# A nanobody against a bacterial methyltransferase DNA-binding domain

The surface covered by this nanobody was a stretch of helix near the target's N-terminus, flanked by an internal loop and the C-terminal tail. It mixed charged side chains with nonpolar patches. The target was a bacterial protein containing the DNA-binding domain of methylated-DNA-[protein]-cysteine S-methyltransferase.

Target: MPRKDSKASADAQFRARVLELVAQIPRGKVVTYGQVATMVDSPRSARAVGGVLSGLKSGPPTELPWHRVINSRGGVSAPNEPHRFQVQRALLEAEGVVFRENGTCDLKAFRWVAQGWSWE

Starting nanobody: DVQLQESGGGLVQAGGSLRLSCAASGSISDIVSMGWWRQAPGKEREFVARILIDGTKGLADSVKGRFTISIDSAENTLALQMNRLKPEDTAVYYCFAITNRRYWGQGTQVTVSS

Predicted complex (target, then binder):
Amino acid sequence: MPRKDSKASADAQFRARVLELVAQIPRGKVVTYGQVATMVDSPRSARAVGGVLSGLKSGPPTELPWHRVINSRGGVSAPNEPHRFQVQRALLEAEGVVFRENGTCDLKAFRWVAQGWSWE
Amino acid sequence: DVQLQESGGGLVQAGGSLRLSCAASGSISDIVSMGWWRQAPGKEREFVARILIDGTKGLADSVKGRFTISIDSAENTLALQMNRLKPEDTAVYYCFAITNRRYWGQGTQVTVSS
């Protein structure tokens, strides 16, 4: 029963919120790390969102669409991992997301506007 | 692996109520969230409600005040109480569970007649 440690519970709650939100991002839509942080009621936690998603990327294959989370400029964040940048972009392009020559997509066109999203 | 089985769907008149259930089995200790999505004919699936492992809930605006989500931890059963149903609520309702994967049930039909 992983409920005894209050710090571990807070980390588990944050992870659960991030994973569930990411699971809801529709095909062909994107969100930014900051948008995820805001939507899980932790607006200063964009780096921590990246940490949760990095765990998905480095583990066994996952059906959760981590590739739909991108940076605030509409691009993929992989400055030291060029192959991973190409994979994430290719996954998004297969879903219909269009990238400019500078490696960014139009957030006005592709950002998910999540209706009815709330935490009670 | 997690297995999900929905029940409780059916035909109901507008203004009526229906209670959906979703029994979870398998590796249920890894579940971080459970909930419901629905899909009406010719439309994309839409989120309905979720509950996290700590009991925190969230509902779509279109169902707030009418639907209630709960979990019976002793029975590992998720419930969706649907009140004041409208024809617009007609859809196949899918139970989901999240670990580092997303699992779906087979769905249960809810039909609300006017």
């Amino acid at each position: 029963m992983p409920r005894k440690d209050s710090k571990a519970s807070a980390d588990a709650q944050f992870r659960a919120r991030v994973l569930e939100l990411v699971a809801q991002i529709p095909r062909g839509k994107v969100v930014t790390y900051g948008q995820v942080a805001t939507m899980v009621d932790s607006p200063r936690s964009a780096r921590a969102v990246g940490g949760v998603l990095s765990g998905l990327k480095s583990g066994p294959p996952t059906e959760l669409p981590w590739h739909r989370v991108i940076n605030s400029r509409g691009g993929v964040s992989a400055p030291n991992e060029p192959h991973r940048f190409q994979v994430q972009r290719a996954l998004l392009e297969a879903e219909g997301v269009v990238f400019r020559e500078n490696g960014t997509c139009d957030l006005k066109a592709f950002r998910w506007v999540a209706q009815g999203w709330s935490w009670e | 692996d997690v297995q999900l089985q929905e029940s409780g769907g059916g035909l109901v008149q507008a203004g009526g109520s229906l209670r959906l259930s979703c029994a979870a089995s398998g590796s249920i200790s890894d579940i971080v969230s459970m909930g419901w999505w629905r899909q009406a004919p010719g439309k994309e699936r839409e989120f309905v409600a979720r509950i996290l492992i700590d009991g925190t809930k969230g509902l779509a605006d279109s169902v707030k005040g009418r639907f209630t989500i709960s979990i019976d931890s002793a029975e590992n059963t998720l419930a969706l109480q649907m009140n004041r149903l409208k024809p617009e609520d007609t859809a196949v309702y899918y139970c989901f569970a999240i670990t580092n994967r997303r699992y779906w049930g087979q769905g249960t039909q809810v039909t609300v007649s006017s």

All structures and changes in binding described here were computed, and none was measured. Each step made one mutation in the parent, the best design up to that point. Residues are numbered sequentially along each chain, without an antibody numbering scheme.

## 1. Position 98 in CDR3

Lysine in place of Ile98 lowered predicted affinity sharply. The isoleucine had grazed target Leu19, Glu20 and Ala23, and the variant could not be placed reliably. Despite the nearby glutamate, a charge probably suited this partly nonpolar patch poorly.

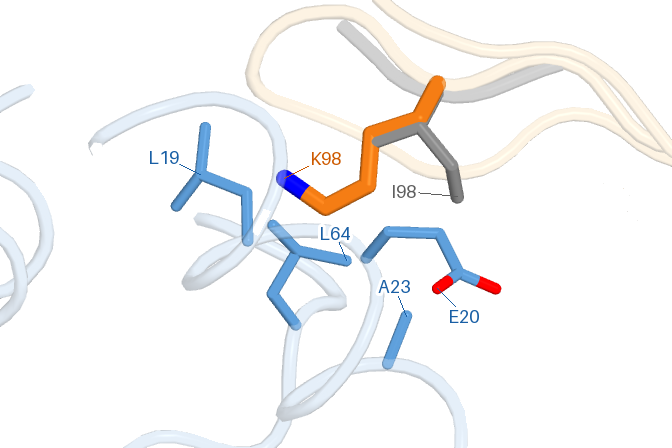
Lysine (orange) in place of Ile98 (gray), overlaid on the parent's pose, with target Leu19, Glu20, Ala23 and Leu64 (blue). Each close-up shows one of several predicted models, with close polar atoms joined by dashes; only those that persist from model to model count as bonds in the text.

## 2. Position 50 in CDR2

Aspartate in place of Arg50 was predicted to be severely damaging. The arginine had formed a salt bridge with target Glu20, lain against Trp117 and Trp119, and hydrogen-bonded to the Ser118 backbone. No dependable pose remained, plausibly because aspartate lacked the reach and repelled Glu20.

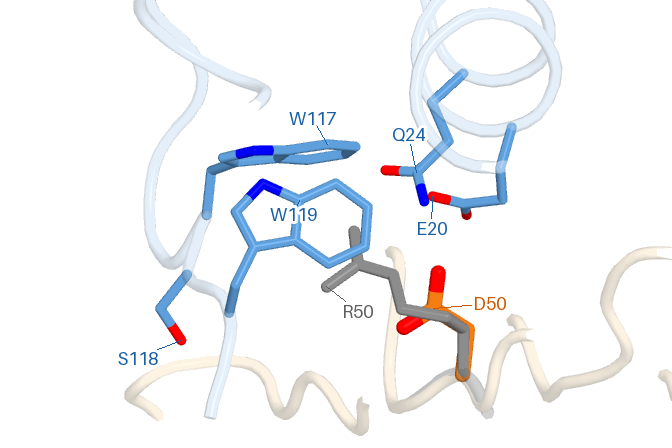
Aspartate in place of Arg50, overlaid on the parent's pose, with target Glu20, Trp117, Ser118 and Trp119.

## 3. Position 100 in CDR3

With leucine in place of Asn100, predicted affinity was lower. The asparagine had hydrogen-bonded through its backbone to target Thr62, and the variant's pose was uncertain. Leucine could in principle make the same bond, so the cause may have been altered loop geometry.

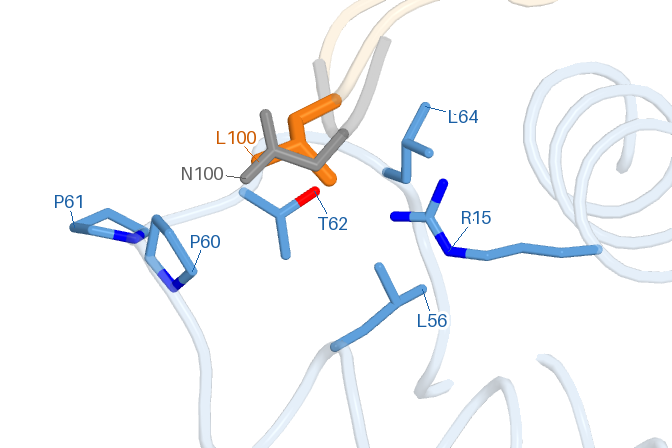
Leucine in place of Asn100, with target Arg15, Leu56, Thr62 and Leu64.

## 4. Position 34 in CDR1

Threonine in place of Met34 was predicted to be advantageous, and the variant became the parent. Neither side chain touched the target consistently, which suggested an indirect effect.

Binder Ile53 gained contact with target Ala12, while binder Arg101 met target Thr62 and binder Arg102 formed a backbone hydrogen bond with it. At the tail, binder Arg50, Lys57 and Asp61 lost their links to target Trp117, Glu120 and Gly116, respectively. The smaller residue may have let the binding loops settle differently.

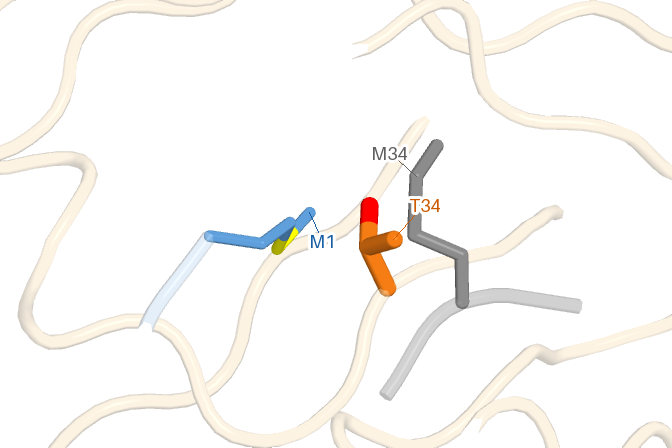
Threonine in place of Met34, with target Met1.

## 5. Position 53 in CDR2

Valine in place of Ile53 gave much lower predicted affinity. The isoleucine had rested on target Ala12, and the variant had no well-defined pose. One carbon fewer may have left too little reach toward so small a partner.

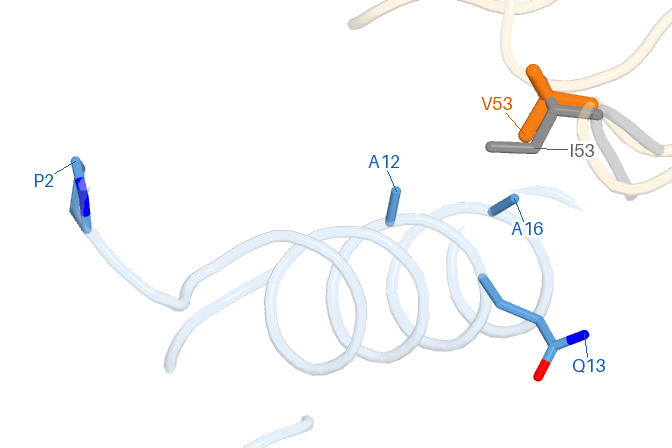
Valine in place of Ile53, with target Ala12, Gln13 and Ala16.

## 6. Position 50 in CDR2

Lysine in place of Arg50 was predicted to be highly damaging. In this parent the arginine lay against target Glu20 and Trp119; with lysine, the complex was not modelled reliably. Positive charge alone seemed insufficient, and the failure of aspartate also fitted a need for arginine's long, flat-ended side chain.

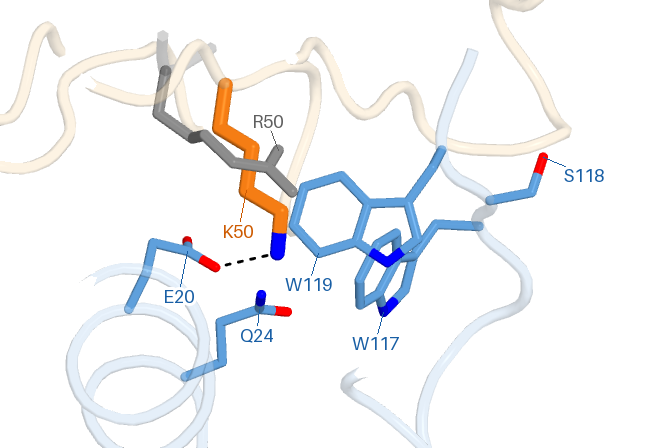
Lysine in place of Arg50, with target Glu20, Gln24 and Trp119.

## 7. Position 52 in CDR2

Predicted affinity fell steeply with isoleucine in place of Leu52. The leucine had nestled among target Arg17, Glu20 and Trp119, whereas its isomer yielded no trustworthy pose. Branching closer to the backbone probably spoiled the fit.

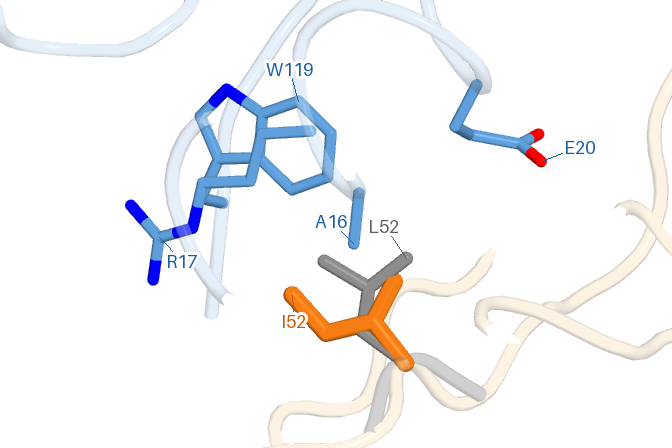
Isoleucine in place of Leu52, with target Arg17, Glu20 and Trp119.

## 8. Position 34 in CDR1

Tryptophan in place of Thr34 was predicted to be very damaging. The threonine had no lasting target contact to lose, yet the pose became uncertain. Together with the earlier gain over methionine, this suggested that the position had little room for bulk.

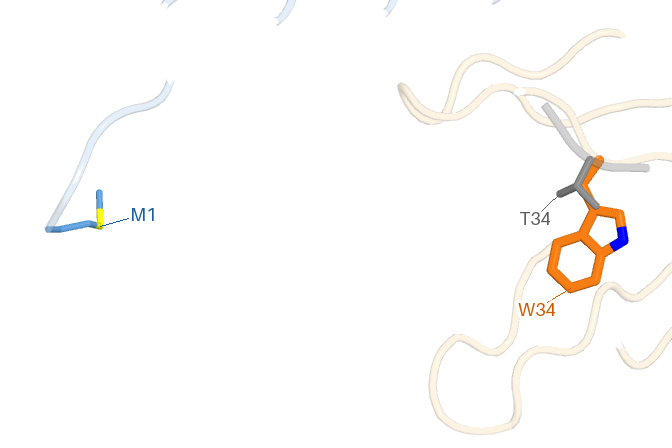
Tryptophan in place of Thr34, with target Met1.

## 9. Position 98 in CDR3

For tyrosine in place of Ile98, predicted affinity was far lower. The isoleucine now sat against target Leu19, Glu20 and Leu64, and the variant could not be positioned with confidence. Like lysine, tyrosine was probably too long and polar-tipped for a site suited to a compact aliphatic group.

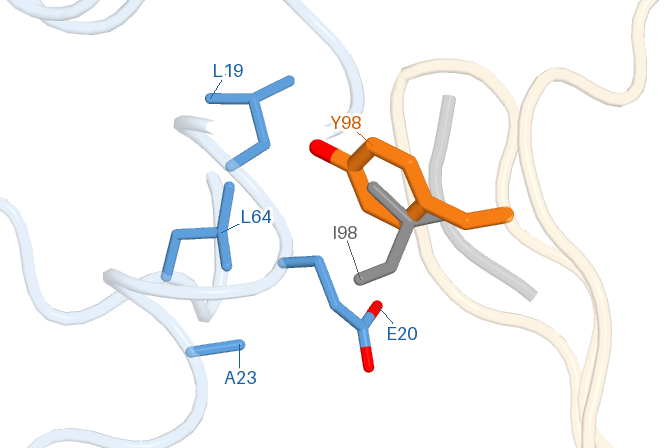
Tyrosine in place of Ile98, with target Leu19, Glu20 and Leu64.

## 10. Position 101 in CDR3

Proline in place of Arg101 brought a large drop in predicted affinity. The arginine had leaned on target Thr62, and no reliable arrangement was found without it. Proline shortened the side chain and constrained the backbone, either of which could have unsettled CDR3.

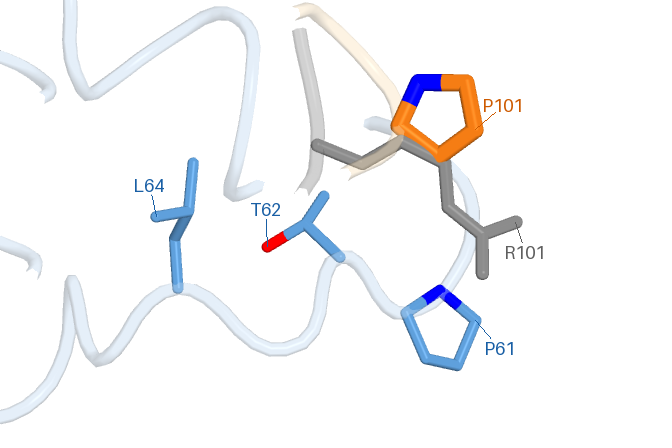
Proline in place of Arg101, overlaid on the parent's pose, with target Pro61, Thr62 and Leu64.

## 11. Position 54 in CDR2

Glutamate in place of Asp54 was predicted to be strongly damaging. The aspartate had touched target Gln13, while the variant's placement was doubtful. Since the charge was unchanged, the extra methylene may have moved the carboxylate out of a favorable position.

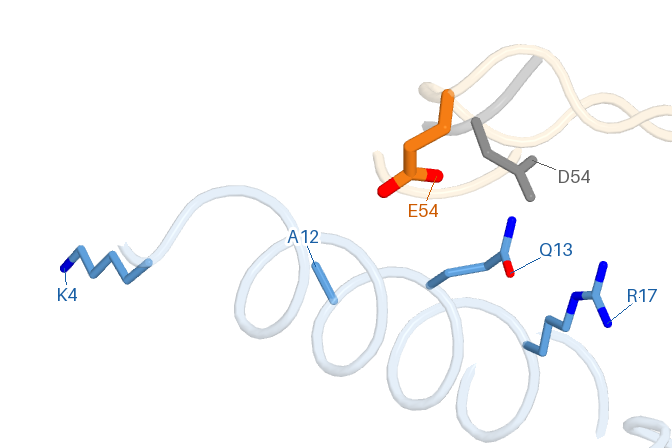
Glutamate in place of Asp54, with target Lys4, Gln13 and Arg17.

## 12. Position 52 in CDR2

Alanine in place of Leu52 left predicted affinity far below the parent's. The variant lacked a credible pose, and alanine was probably too short to span target Arg17, Glu20 and Trp119 as leucine had. With the isoleucine result, this implied that both volume and shape mattered.

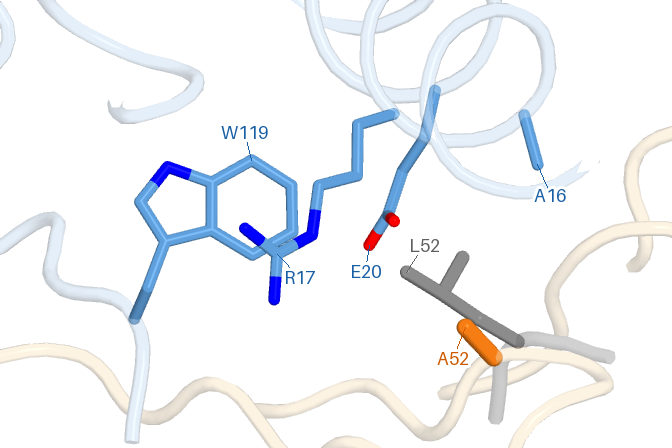
Alanine in place of Leu52, with target Arg17, Glu20 and Trp119.

## 13. Position 56 in CDR2

With serine in place of Thr56, predicted affinity was much lower. Threonine had pressed against target Trp119, but serine only brushed that ring and Arg17, suggesting that the missing methyl group had supplied the contact.

Elsewhere, binder Ile53 and Ile98 lost touch with target Ala12 and Leu19, respectively. New contacts from binder Ser33, Phe47 and Asp61 to target Glu20, Trp117 and Gly116, in that order, apparently did not compensate.

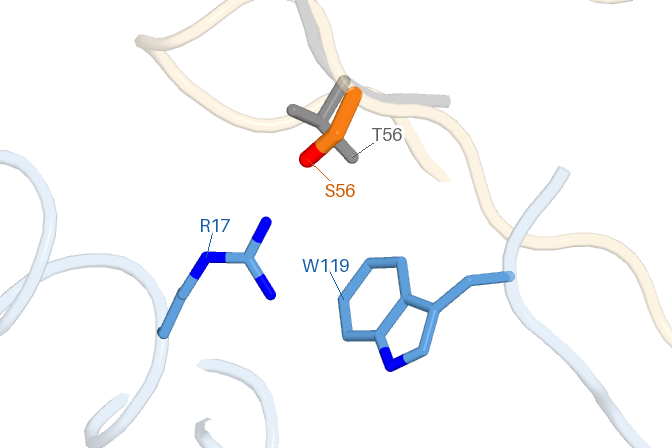
Serine in place of Thr56, with target Arg17 and Trp119.

## 14. Position 100 in CDR3

Glutamine in place of Asn100 was predicted to be severely damaging. In this parent the asparagine only skimmed target Arg15, Leu56, Thr62 and Leu64, and the variant had no dependable pose. Such light contacts did not explain the loss, although this result and the leucine one would both fit a role for asparagine in shaping the loop.

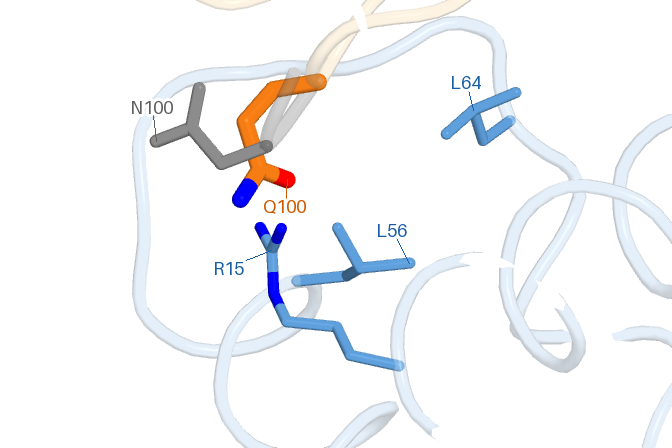
Glutamine in place of Asn100, with target Arg15, Leu56 and Leu64.

## 15. Position 96 in CDR3

Glycine in place of Phe96 lowered predicted affinity greatly. The ring had made only glancing contact with target Glu20, and glycine made nothing lasting. The contacts gained in step 4, from binder Ile53 to target Ala12 and from binder Arg101 and Arg102 to target Thr62, also disappeared. The phenylalanine may therefore have supported the binding loops.

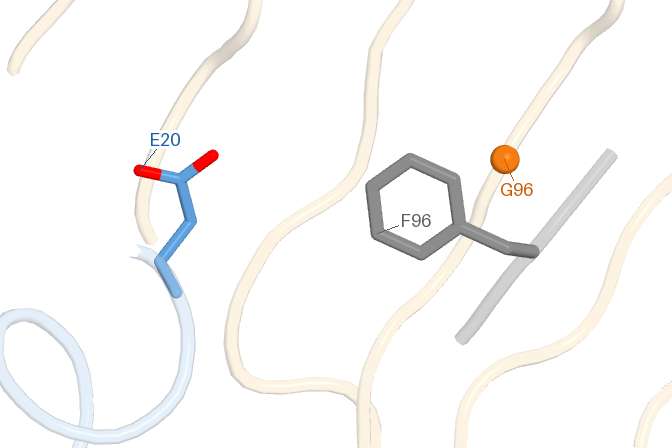
Glycine in place of Phe96, with target Glu20.

## 16. Position 33 in CDR1

Predicted affinity was far lower with phenylalanine in place of Ser33. The serine had hydrogen-bonded to target Glu20, and the variant could not be placed with any certainty. The ring lacked a hydroxyl for that bond and probably crowded the helix.

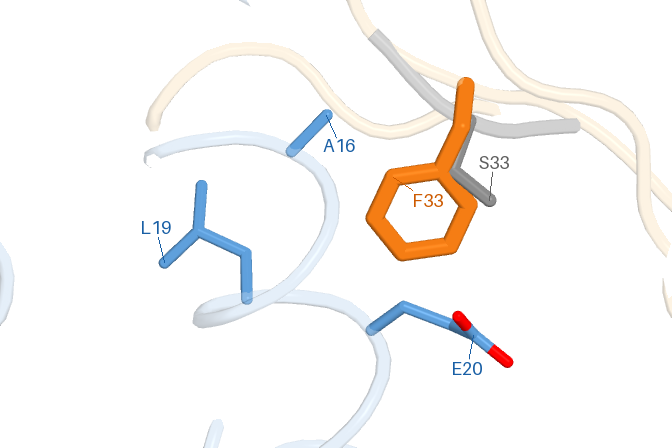
Phenylalanine in place of Ser33, with target Ala16, Leu19 and Glu20.

## 17. Position 56 in CDR2

Valine in place of Thr56 was predicted to be strongly advantageous, and the mutation was kept. Valine retained the contact with target Trp119 and added one with Glu120, while binder Trp104 gained contact with target Glu63. Exchanging a hydroxyl for a methyl preserved the branched shape and enlarged the nonpolar surface. The order of valine, threonine and serine suggested that the target's indole ring favored hydrophobic cover.

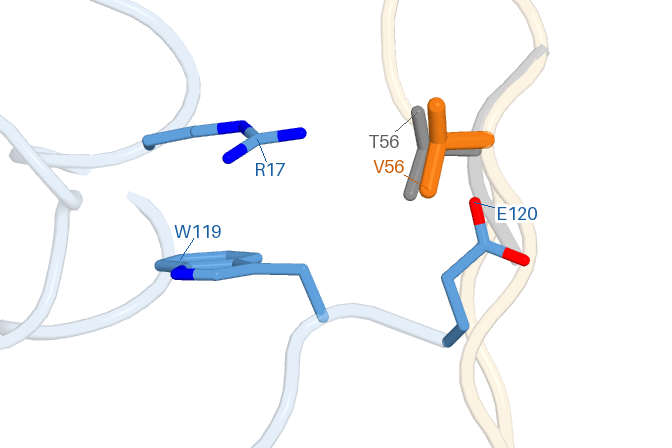
Valine in place of Thr56, with target Arg17, Trp119 and Glu120.

## What the target favored

The best design carried threonine in place of Met34 and valine in place of Thr56. Its predicted affinity was far higher than that of the starting nanobody, and its interface was modelled with confidence.

Final nanobody: DVQLQESGGGLVQAGGSLRLSCAASGSISDIVSTGWWRQAPGKEREFVARILIDGVKGLADSVKGRFTISIDSAENTLALQMNRLKPEDTAVYYCFAITNRRYWGQGTQVTVSS

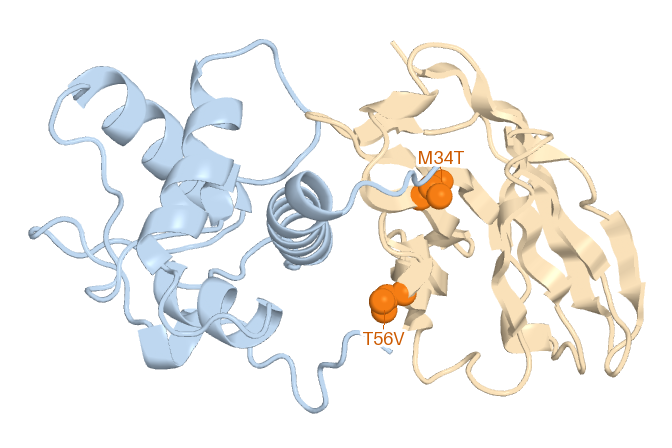
The final complex, with the target pale blue, the binder pale orange and the mutated side chains, Thr34 and Val56, as orange spheres.

The predictions favored an interface centered on target Glu20 and Trp119. On the binder, this called for arginine at 50 and leucine at 52 to meet both residues, a small hydrogen-bonding serine at 33 for the glutamate, and a branched, nonpolar valine at 56 for the tryptophan. Along the target helix, binder Ile53, Asp54 and Ile98 suited Ala12, Gln13 and Leu19, respectively.

At the target's Thr62–Leu64 loop, binder Arg101 lay against Thr62, and binder Arg102 formed a salt bridge with Glu63, although position 102 was never varied. Binder Phe96 and Asn100 were worth keeping despite their slight contacts, and position 34 favored the small threonine, which touched target Met1 in the final model.

The predictions argued against bulky rings at binder positions 33, 34 and 98, lysine at 98, an acid at 50, proline at 101, and trimmed side chains at 52, 53, 56 or 96. Even conservative exchanges at 50, 52, 54 and 100 were predicted to be damaging, so matching charge or polarity appeared insufficient without matching shape.